User: The target is a BFN domain-containing protein from Verrucomicrobiota.

Target sequence: MKKSDLILASVKGVVPSPNGMIVFLWTDEKAFVIYVDLSIGSAISLHLNNAEKERPLTHDLINHILTGFNISVEKVIINDVSNNIFFASLILKMSNELGVKLLEIDCRPSDAILIALQSNRPIFVHRKVLDAVEDMTEIIEHLLKG

Starting minibinder: MYVDFELHEDENGRLELEMSIYEVDEDGKYKRVPIRIEYNYKFKNPKEFVKYLKAELKNYENFFKDNGIDLKEVEKELEDVVEEFKK

Structure prediction before any mutation:
Amino acid sequence: MKKSDLILASVKGVVPSPNGMIVFLWTDEKAFVIYVDLSIGSAISLHLNNAEKERPLTHDLINHILTGFNISVEKVIINDVSNNIFFASLILKMSNELGVKLLEIDCRPSDAILIALQSNRPIFVHRKVLDAVEDMTEIIEHLLKG
Amino acid sequence: MYVDFELHEDENGRLELEMSIYEVDEDGKYKRVPIRIEYNYKFKNPKEFVKYLKAELKNYENFFKDNGIDLKEVEKELEDVVEEFKK
Repeated sequence: MKKSDLILASVKGVVPSPNGMIVFLWTDEKAFVIYVDLSIGSAISLHLNNAEKERPLTHDLINHILTGFNISVEKVIINDVSNNIFFASLILKMSNELGVKLLEIDCRPSDAILIALQSNRPIFVHRKVLDAVEDMTEIIEHLLKG
Repeated sequence: MYVDFELHEDENGRLELEMSIYEVDEDGKYKRVPIRIEYNYKFKNPKEFVKYLKAELKNYENFFKDNGIDLKEVEKELEDVVEEFKK
């Protein structure tokens, strides 16, 4: 049986940076970071802290649309990196009496991550991405101790 | 942009027809597209799936046009896959 190229990841935190925010991603092999803009980084932070919102944000609207059409999030995959730009796929699933319809949608990793967190669905990193990113495990562990 | 159809028979003897929409690069590997769609629906009769999917494909006409794909060519590929399966 062929070994899986998808590695399970988790979001361990998000912190401010001078020009946006930094999302920490952990796998059993290494940890790495994705730089995201302030808007989406703040939305991720609000979710991780279970913060109440006065109005639904964009990703809440997306979730409401999916729910209204009986579409579920299956998973997200951070599947490529090129010229320091990360790419992700959002995998959506609709089931009915006929079977299954799957949509794979290209999106920013930050958007995919938030949607996966809101849906409590797995986040995967493709091995080629994991192999290409700097191992930040020791640095991140030091920062979290700090 | 390409559409690929595969027809299978599942372990219960029911016909399963998959549709994938994708791009390939010069090496034949999948290329990034804004959206990729797969139908994995089970029909007892492949002609029922063809009829169903032709109706669905009209919803993608603008997407296909924006990506240089003629809807009629997609419909022909679907019909060809069904004919090949009957052989």

Expert: All structures and binding outcomes here are computed predictions, not measurements.

User: The first step is I37T/Y39F, in the binder's third strand. Ile37 rests against target Lys101 and Leu103, and Tyr39 against Lys101. What happens?

Expert: Predicted binding holds level, so the starting design remains the parent. Both new residues touch Lys101, though Thr37 misses Leu103. That contact and the Tyr39 hydroxyl seem dispensable here.

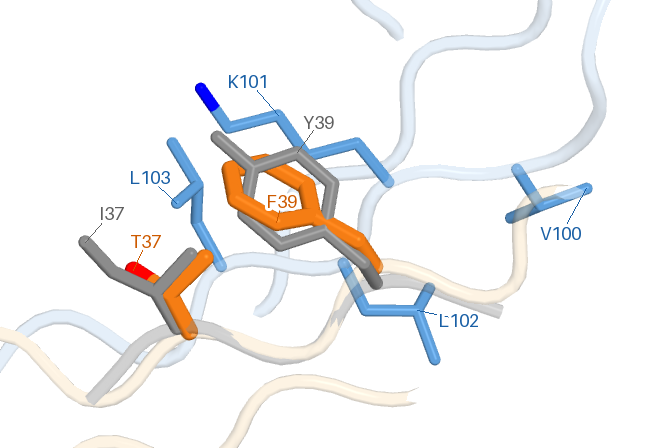
I37T/Y39F beside target Val100 to Leu103, with old side chains gray, new ones orange and target residues blue. Here and below, any dashes link polar atoms that lie close in one sampled model; the text counts only contacts that most of the models share.

User: What about N40L/V50K? Binder Asn40 pairs its backbone with target Val100; Val50, in the first helix, has no steady target contact.

Expert: Again, no real change is predicted, and the parent stays. Leu40 adds contact with target Leu102 and keeps the backbone hydrogen bond, which needs no particular side chain.

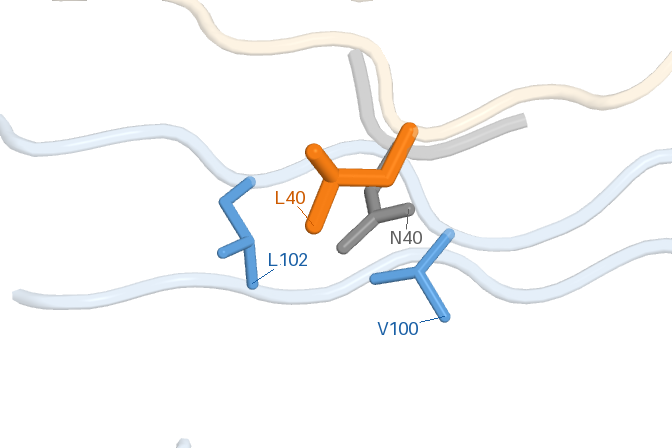
N40L with target Val100 and Leu102.

User: And F43R/E56L? The binder's loop residue Phe43 lies against target Leu98, and helix residue Glu56 grazes target Lys101.

Expert: This is expected to be a much weaker binder and is dropped. No reliable bound arrangement emerges, so contacts cannot explain it. Losing either a hydrophobic ring or an acid near Lys101 could matter.

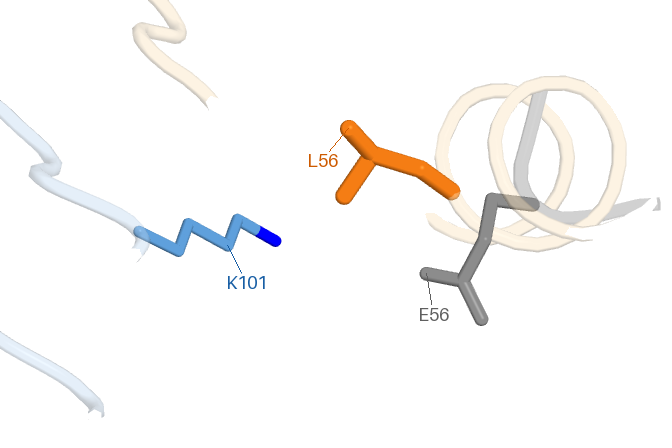
E56L with target Lys101.

User: How does I35M/N40P fare? On the binder's strand, Ile35 touches target Ile105, and Asn40 pairs with target Val100.

Expert: It underperforms in silico and is discarded. Met35 touches target Leu103 instead, while Pro40 contacts Val100 without the backbone bond. Binder Arg32 and Tyr41 also lose hydrogen bonds to target Asn79 and Asn96. Proline, lacking an amide hydrogen, probably disrupts the strand pairing.

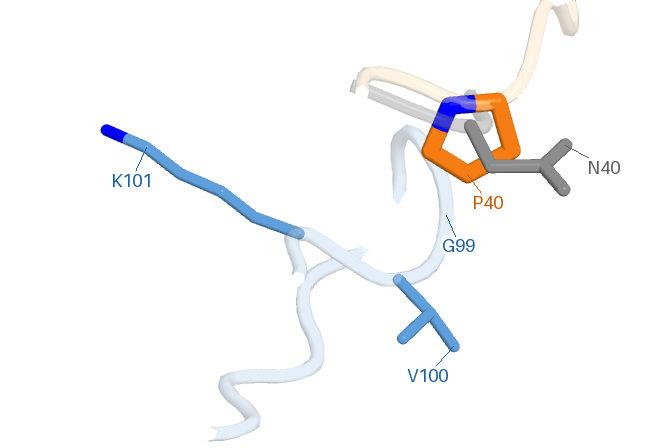
N40P with target Gly99, Val100 and Lys101.

User: Take E38Y/I69L. Binder Glu38 pairs its backbone with target Leu102, while Ile69 sits in a loop without steady target contact.

Expert: The pair is predicted to strengthen binding and becomes the parent. Tyr38 keeps the pairing and lays its ring against Leu102, although binder Arg32 and Tyr41 lose their bonds to target Asn79 and Asn96. Removing an acid near target Glu104 may help, but Leu69's share cannot be separated.

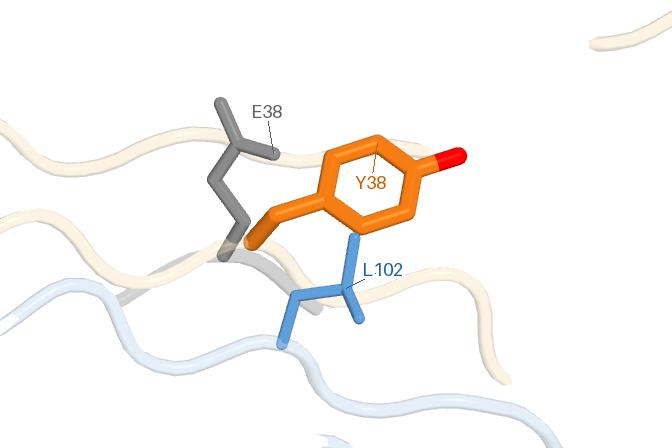
E38Y with target Leu102.

User: What of Y39F/E56T? In this parent, binder Tyr39 leans on target Lys101, and Glu56 forms a salt bridge with it.

Expert: Predicted binding weakens sharply, so the parent stands. Phe39 still touches Lys101, but Thr56 makes no steady contact. Since Y39F was tolerated earlier, the lost salt bridge is the likelier cause.

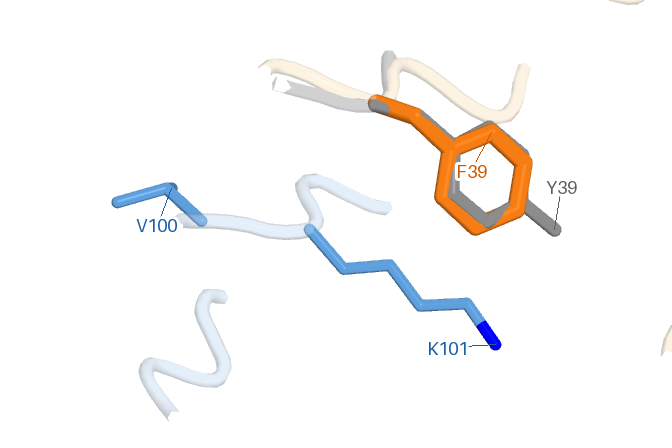
Y39F with target Val100 and Lys101.

User: Now L7V/V33L/I37T/Y38T. Binder Leu7 has no steady target contact, Val33 brushes target Asp106, Ile37 meets Lys101 and Leu103, and Tyr38 covers Leu102.

Expert: A weaker binder is expected, and it is set aside. Leu33 gains contact with Asp106, but the threonines give up packing on Leu103 and Leu102. Binder Arg32 and Arg36 lose their salt bridges to target Asp106 and Glu104. These losses may add up, with no single culprit clear.

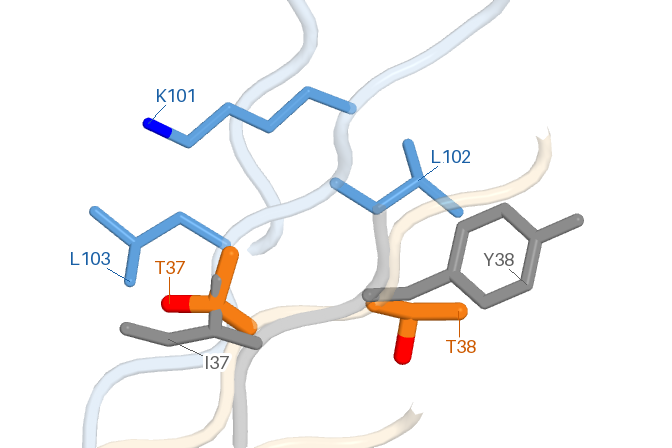
I37T/Y38T with target Lys101, Leu102 and Leu103.

User: And Y30P/K31E, where the binder's third strand begins? Tyr30 has no steady target contact, and Lys31 only skims target Asp80.

Expert: It performs like the parent in silico and is not kept. Neither new residue holds onto the target, though binder Tyr41 regains its bond to target Asn96. These positions seem peripheral enough to tolerate proline and a charge reversal.

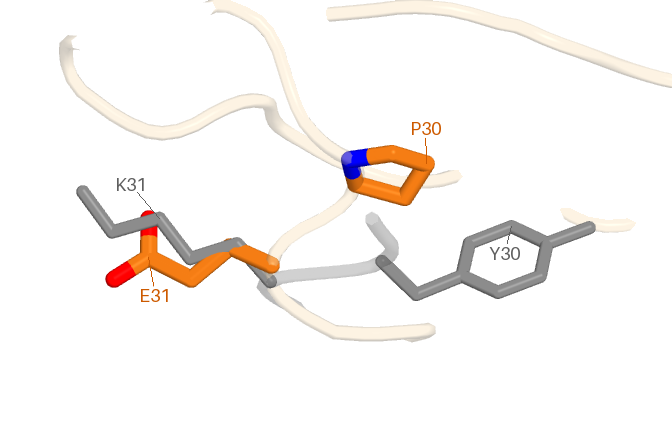
K31E/Y30P, with the old binder laid onto the new pose and no target residue close enough to draw.

User: What does Y38N/N40A do? Binder Tyr38 pairs with and covers target Leu102; Asn40 pairs with target Val100.

Expert: Predicted binding barely moves, leaving the parent in place. Both backbone bonds survive while the packing on Leu102 disappears, suggesting that pairing matters more here than the ring.

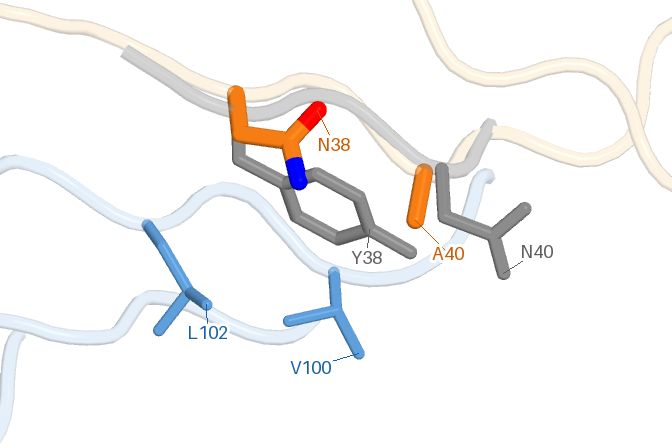
Y38N/N40A with target Val100 and Leu102.

User: Consider I37Y/K42M. Binder Ile37 touches target Lys101 and Leu103, and loop residue Lys42 lies against target Leu98, bonded to its backbone.

Expert: The variant underperforms badly in silico and is dropped. Tyr37 keeps both neighbors, but Met42 loses the backbone bond, and binder Tyr41 slips off target Val100 and Lys101. Despite contacts gained elsewhere, this end seems to loosen, through either the bulkier ring or the missing lysine.

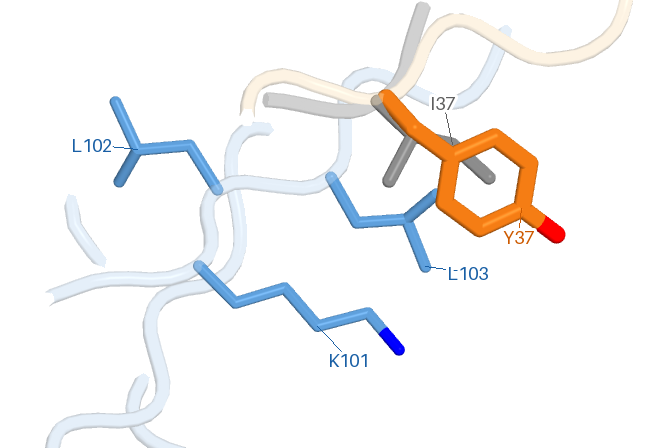
I37Y with target Lys101, Leu102 and Leu103.

User: How about I35M/Y52F? Binder Ile35 now touches target Leu103, and helix residue Tyr52 rests on target Leu98.

Expert: A stronger binder is expected, and it becomes the parent. Met35 stays on Leu103, while Phe52 only brushes Leu98. Binder Arg36 gains packing on target Glu104, and Tyr60 a hydrogen bond to target Lys101. The interface may settle more snugly, though neither mutation can be credited alone.

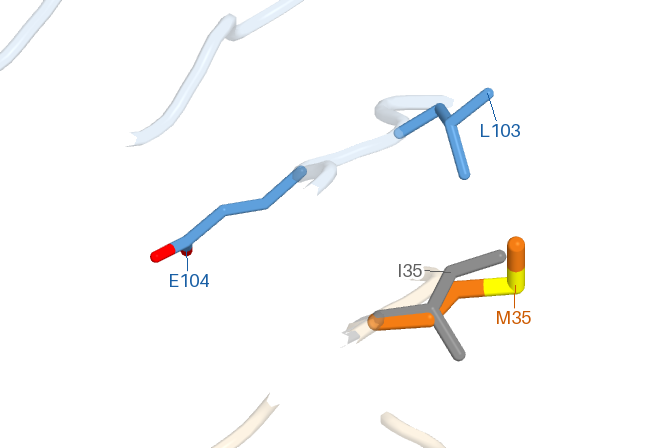
I35M with target Leu103 and Glu104.

User: Next is R32N/Y38L. Binder Arg32 lies on target Phe87 and forms a salt bridge with Asp106; Tyr38 covers target Leu102.

Expert: This is predicted to weaken binding, so the parent stays. Leu38 preserves the Leu102 contacts, but Asn32 offers only a hydrogen bond to Asp106. Losing arginine's reach and charge is the likelier explanation.

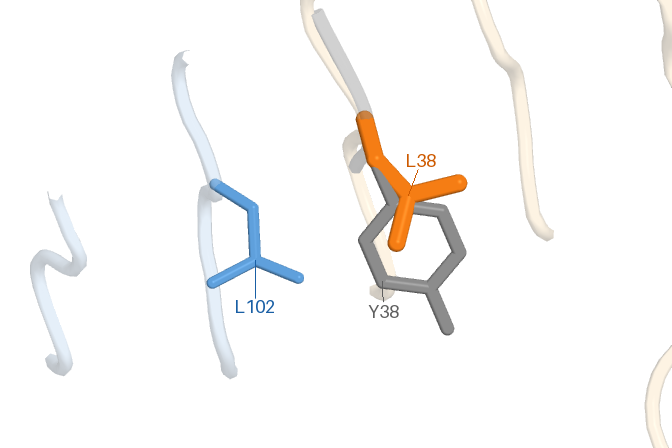
Y38L with target Leu102.

User: And R32K/R36M/K42E/E56Q? Binder Arg32, Arg36 and Glu56 form salt bridges with target Asp106, Glu104 and Lys101, respectively, and Lys42 lies against target Leu98.

Expert: Binding is predicted to weaken greatly, and none is kept. Lys32 retains its salt bridge, but Met36 and Gln56 lose theirs. Glu42 stops packing on Leu98 and brings an acid near target Glu97. Poorer charge matching plausibly explains the drop.

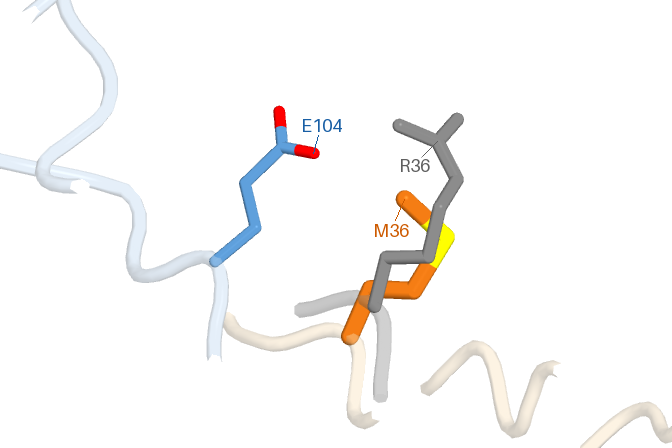
R36M with target Glu104.

User: What about Y41K/K42S? Binder Tyr41 spans target Leu98, Gly99, Val100 and Lys101, with Lys42 alongside on Leu98.

Expert: It falls far below the parent in silico and is discarded. Lys41 reaches only Leu98 and Gly99, and Ser42 keeps just the backbone bond. This patch probably needs more coverage than a slender lysine and small serine supply.

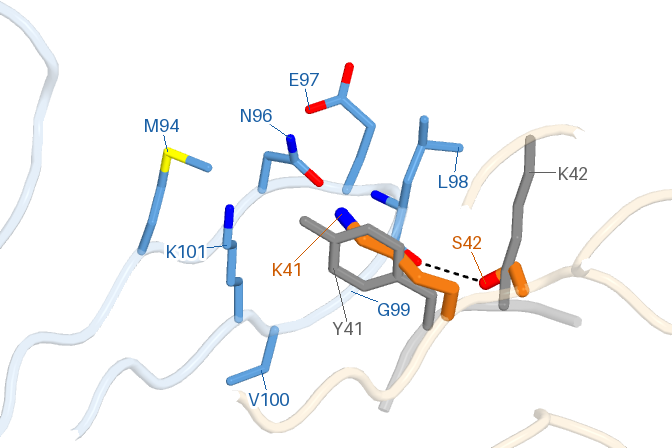
Y41K/K42S with target Met94 and Asn96 to Lys101.

User: Then N40L/E56D? Binder Asn40 pairs with target Val100, and Glu56 has its salt bridge to target Lys101.

Expert: A far weaker binder is expected, so the parent remains. The bound arrangement is too uncertain to read contacts from. N40L was tolerated before, which points toward Asp56: it keeps the charge but may be too short to reach Lys101.

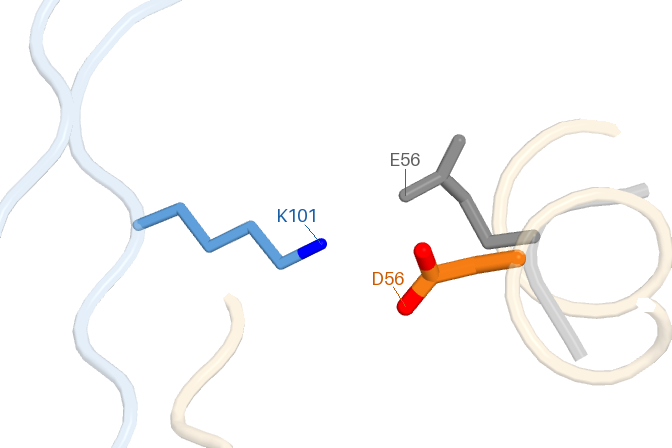
E56D with target Lys101, the variant laid onto the earlier design's pose.

User: How does E16K/I21L/P34V/N59G do? Binder Pro34 pairs its backbone with target Asp106. Glu16 and Ile21, in the second strand, and helix residue Asn59 have no steady target contact.

Expert: It outperforms the parent in silico and replaces it. Val34 keeps the pairing, and the others still make no steady contact. Binder Tyr38 gains a hydrogen bond to target Glu104 and Phe52 settles onto target Leu98, while Arg36 loses packing on Glu104. Valine may suit the strand better than proline, but no mutation is isolated.

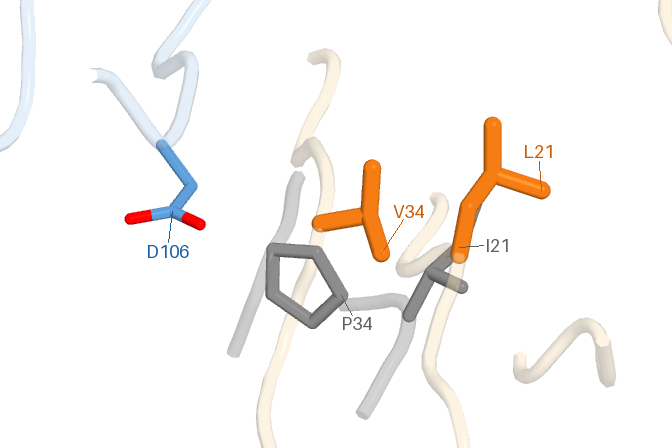
P34V/I21L with target Asp106.

User: What happens with R32A/Y41R? Binder Arg32 engages target Phe87 and Asp106, and Tyr41 covers target Leu98 through Lys101.

Expert: The pair is predicted to weaken binding severely and is dropped. Ala32 loses hold of the target. Arg41 hydrogen-bonds to target Asn96 and the Gly99 backbone but leaves Val100 and Lys101. Both ends of the strand lose packing, which the new bonds apparently cannot offset.

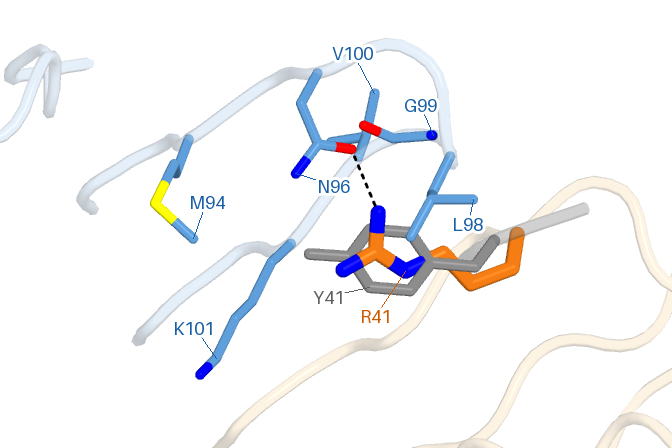
Y41R with target Met94, Asn96 and Leu98 to Lys101.

User: And R32K/R36E/K42S/F52R? Binder Arg32 and Arg36 form salt bridges with target Asp106 and Glu104. Lys42 and Phe52 touch target Leu98, and Lys42 also bonds to the target's Glu97 backbone.

Expert: It underperforms by a wide margin in silico, so the parent stays. Lys32 scarcely reaches Asp106, Glu36 sits near like-charged Glu104, and Ser42 keeps only its backbone bond to Leu98. Arg52 still touches Leu98. Lost salt bridges and new repulsion probably contribute together.

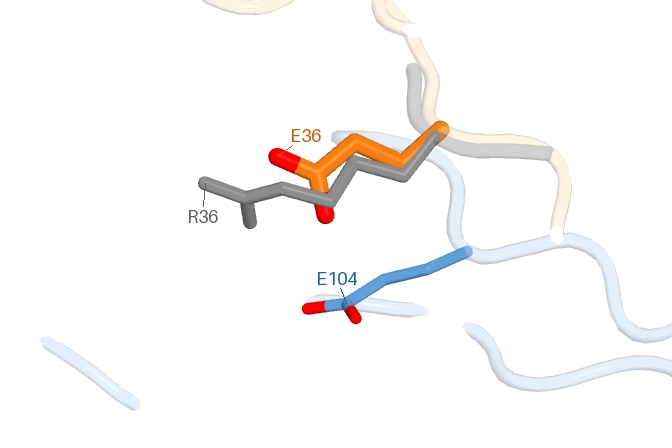
R36E with target Glu104.

User: Which design comes out best, and what does this target want?

Expert: The best carries E38Y/I69L, I35M/Y52F and E16K/I21L/P34V/N59G. It is expected to be a much stronger binder than the start, with a confidently predicted interface.

Final sequence: MYVDFELHEDENGRLKLEMSLYEVDEDGKYKRVVMRIYYNYKFKNPKEFVKFLKAELKGYENFFKDNGLDLKEVEKELEDVVEEFKK

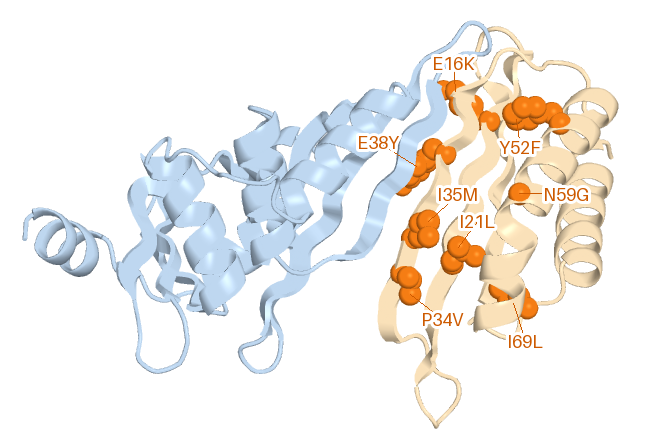
The final complex, with the target pale blue, the binder pale orange and side chains that differ from the start as orange spheres.

The predictions favor a binder strand whose positions 34, 36, 38, 40 and 42 pair through their backbones with target Asp106, Glu104, Leu102, Val100 and Leu98. Around it they favor matched charges: binder Arg32 at target Asp106, Arg36 at Glu104, and a full-length Glu56 at Lys101.

They also favor the binder's aromatic Tyr41 across target Leu98 to Lys101, Lys42 and Phe52 against Leu98, and hydrophobic Met35 and Ile37 by Leu103. Binder position 39 accepts either tyrosine or phenylalanine, while 38 and 40 allow some variety.

Because mutations always come in groups, individual preferences remain inferences. The predictions argue against proline at binder position 40, an acid at 36, basic residues at 41, short side chains at 32, and replacing Lys42 or Glu56.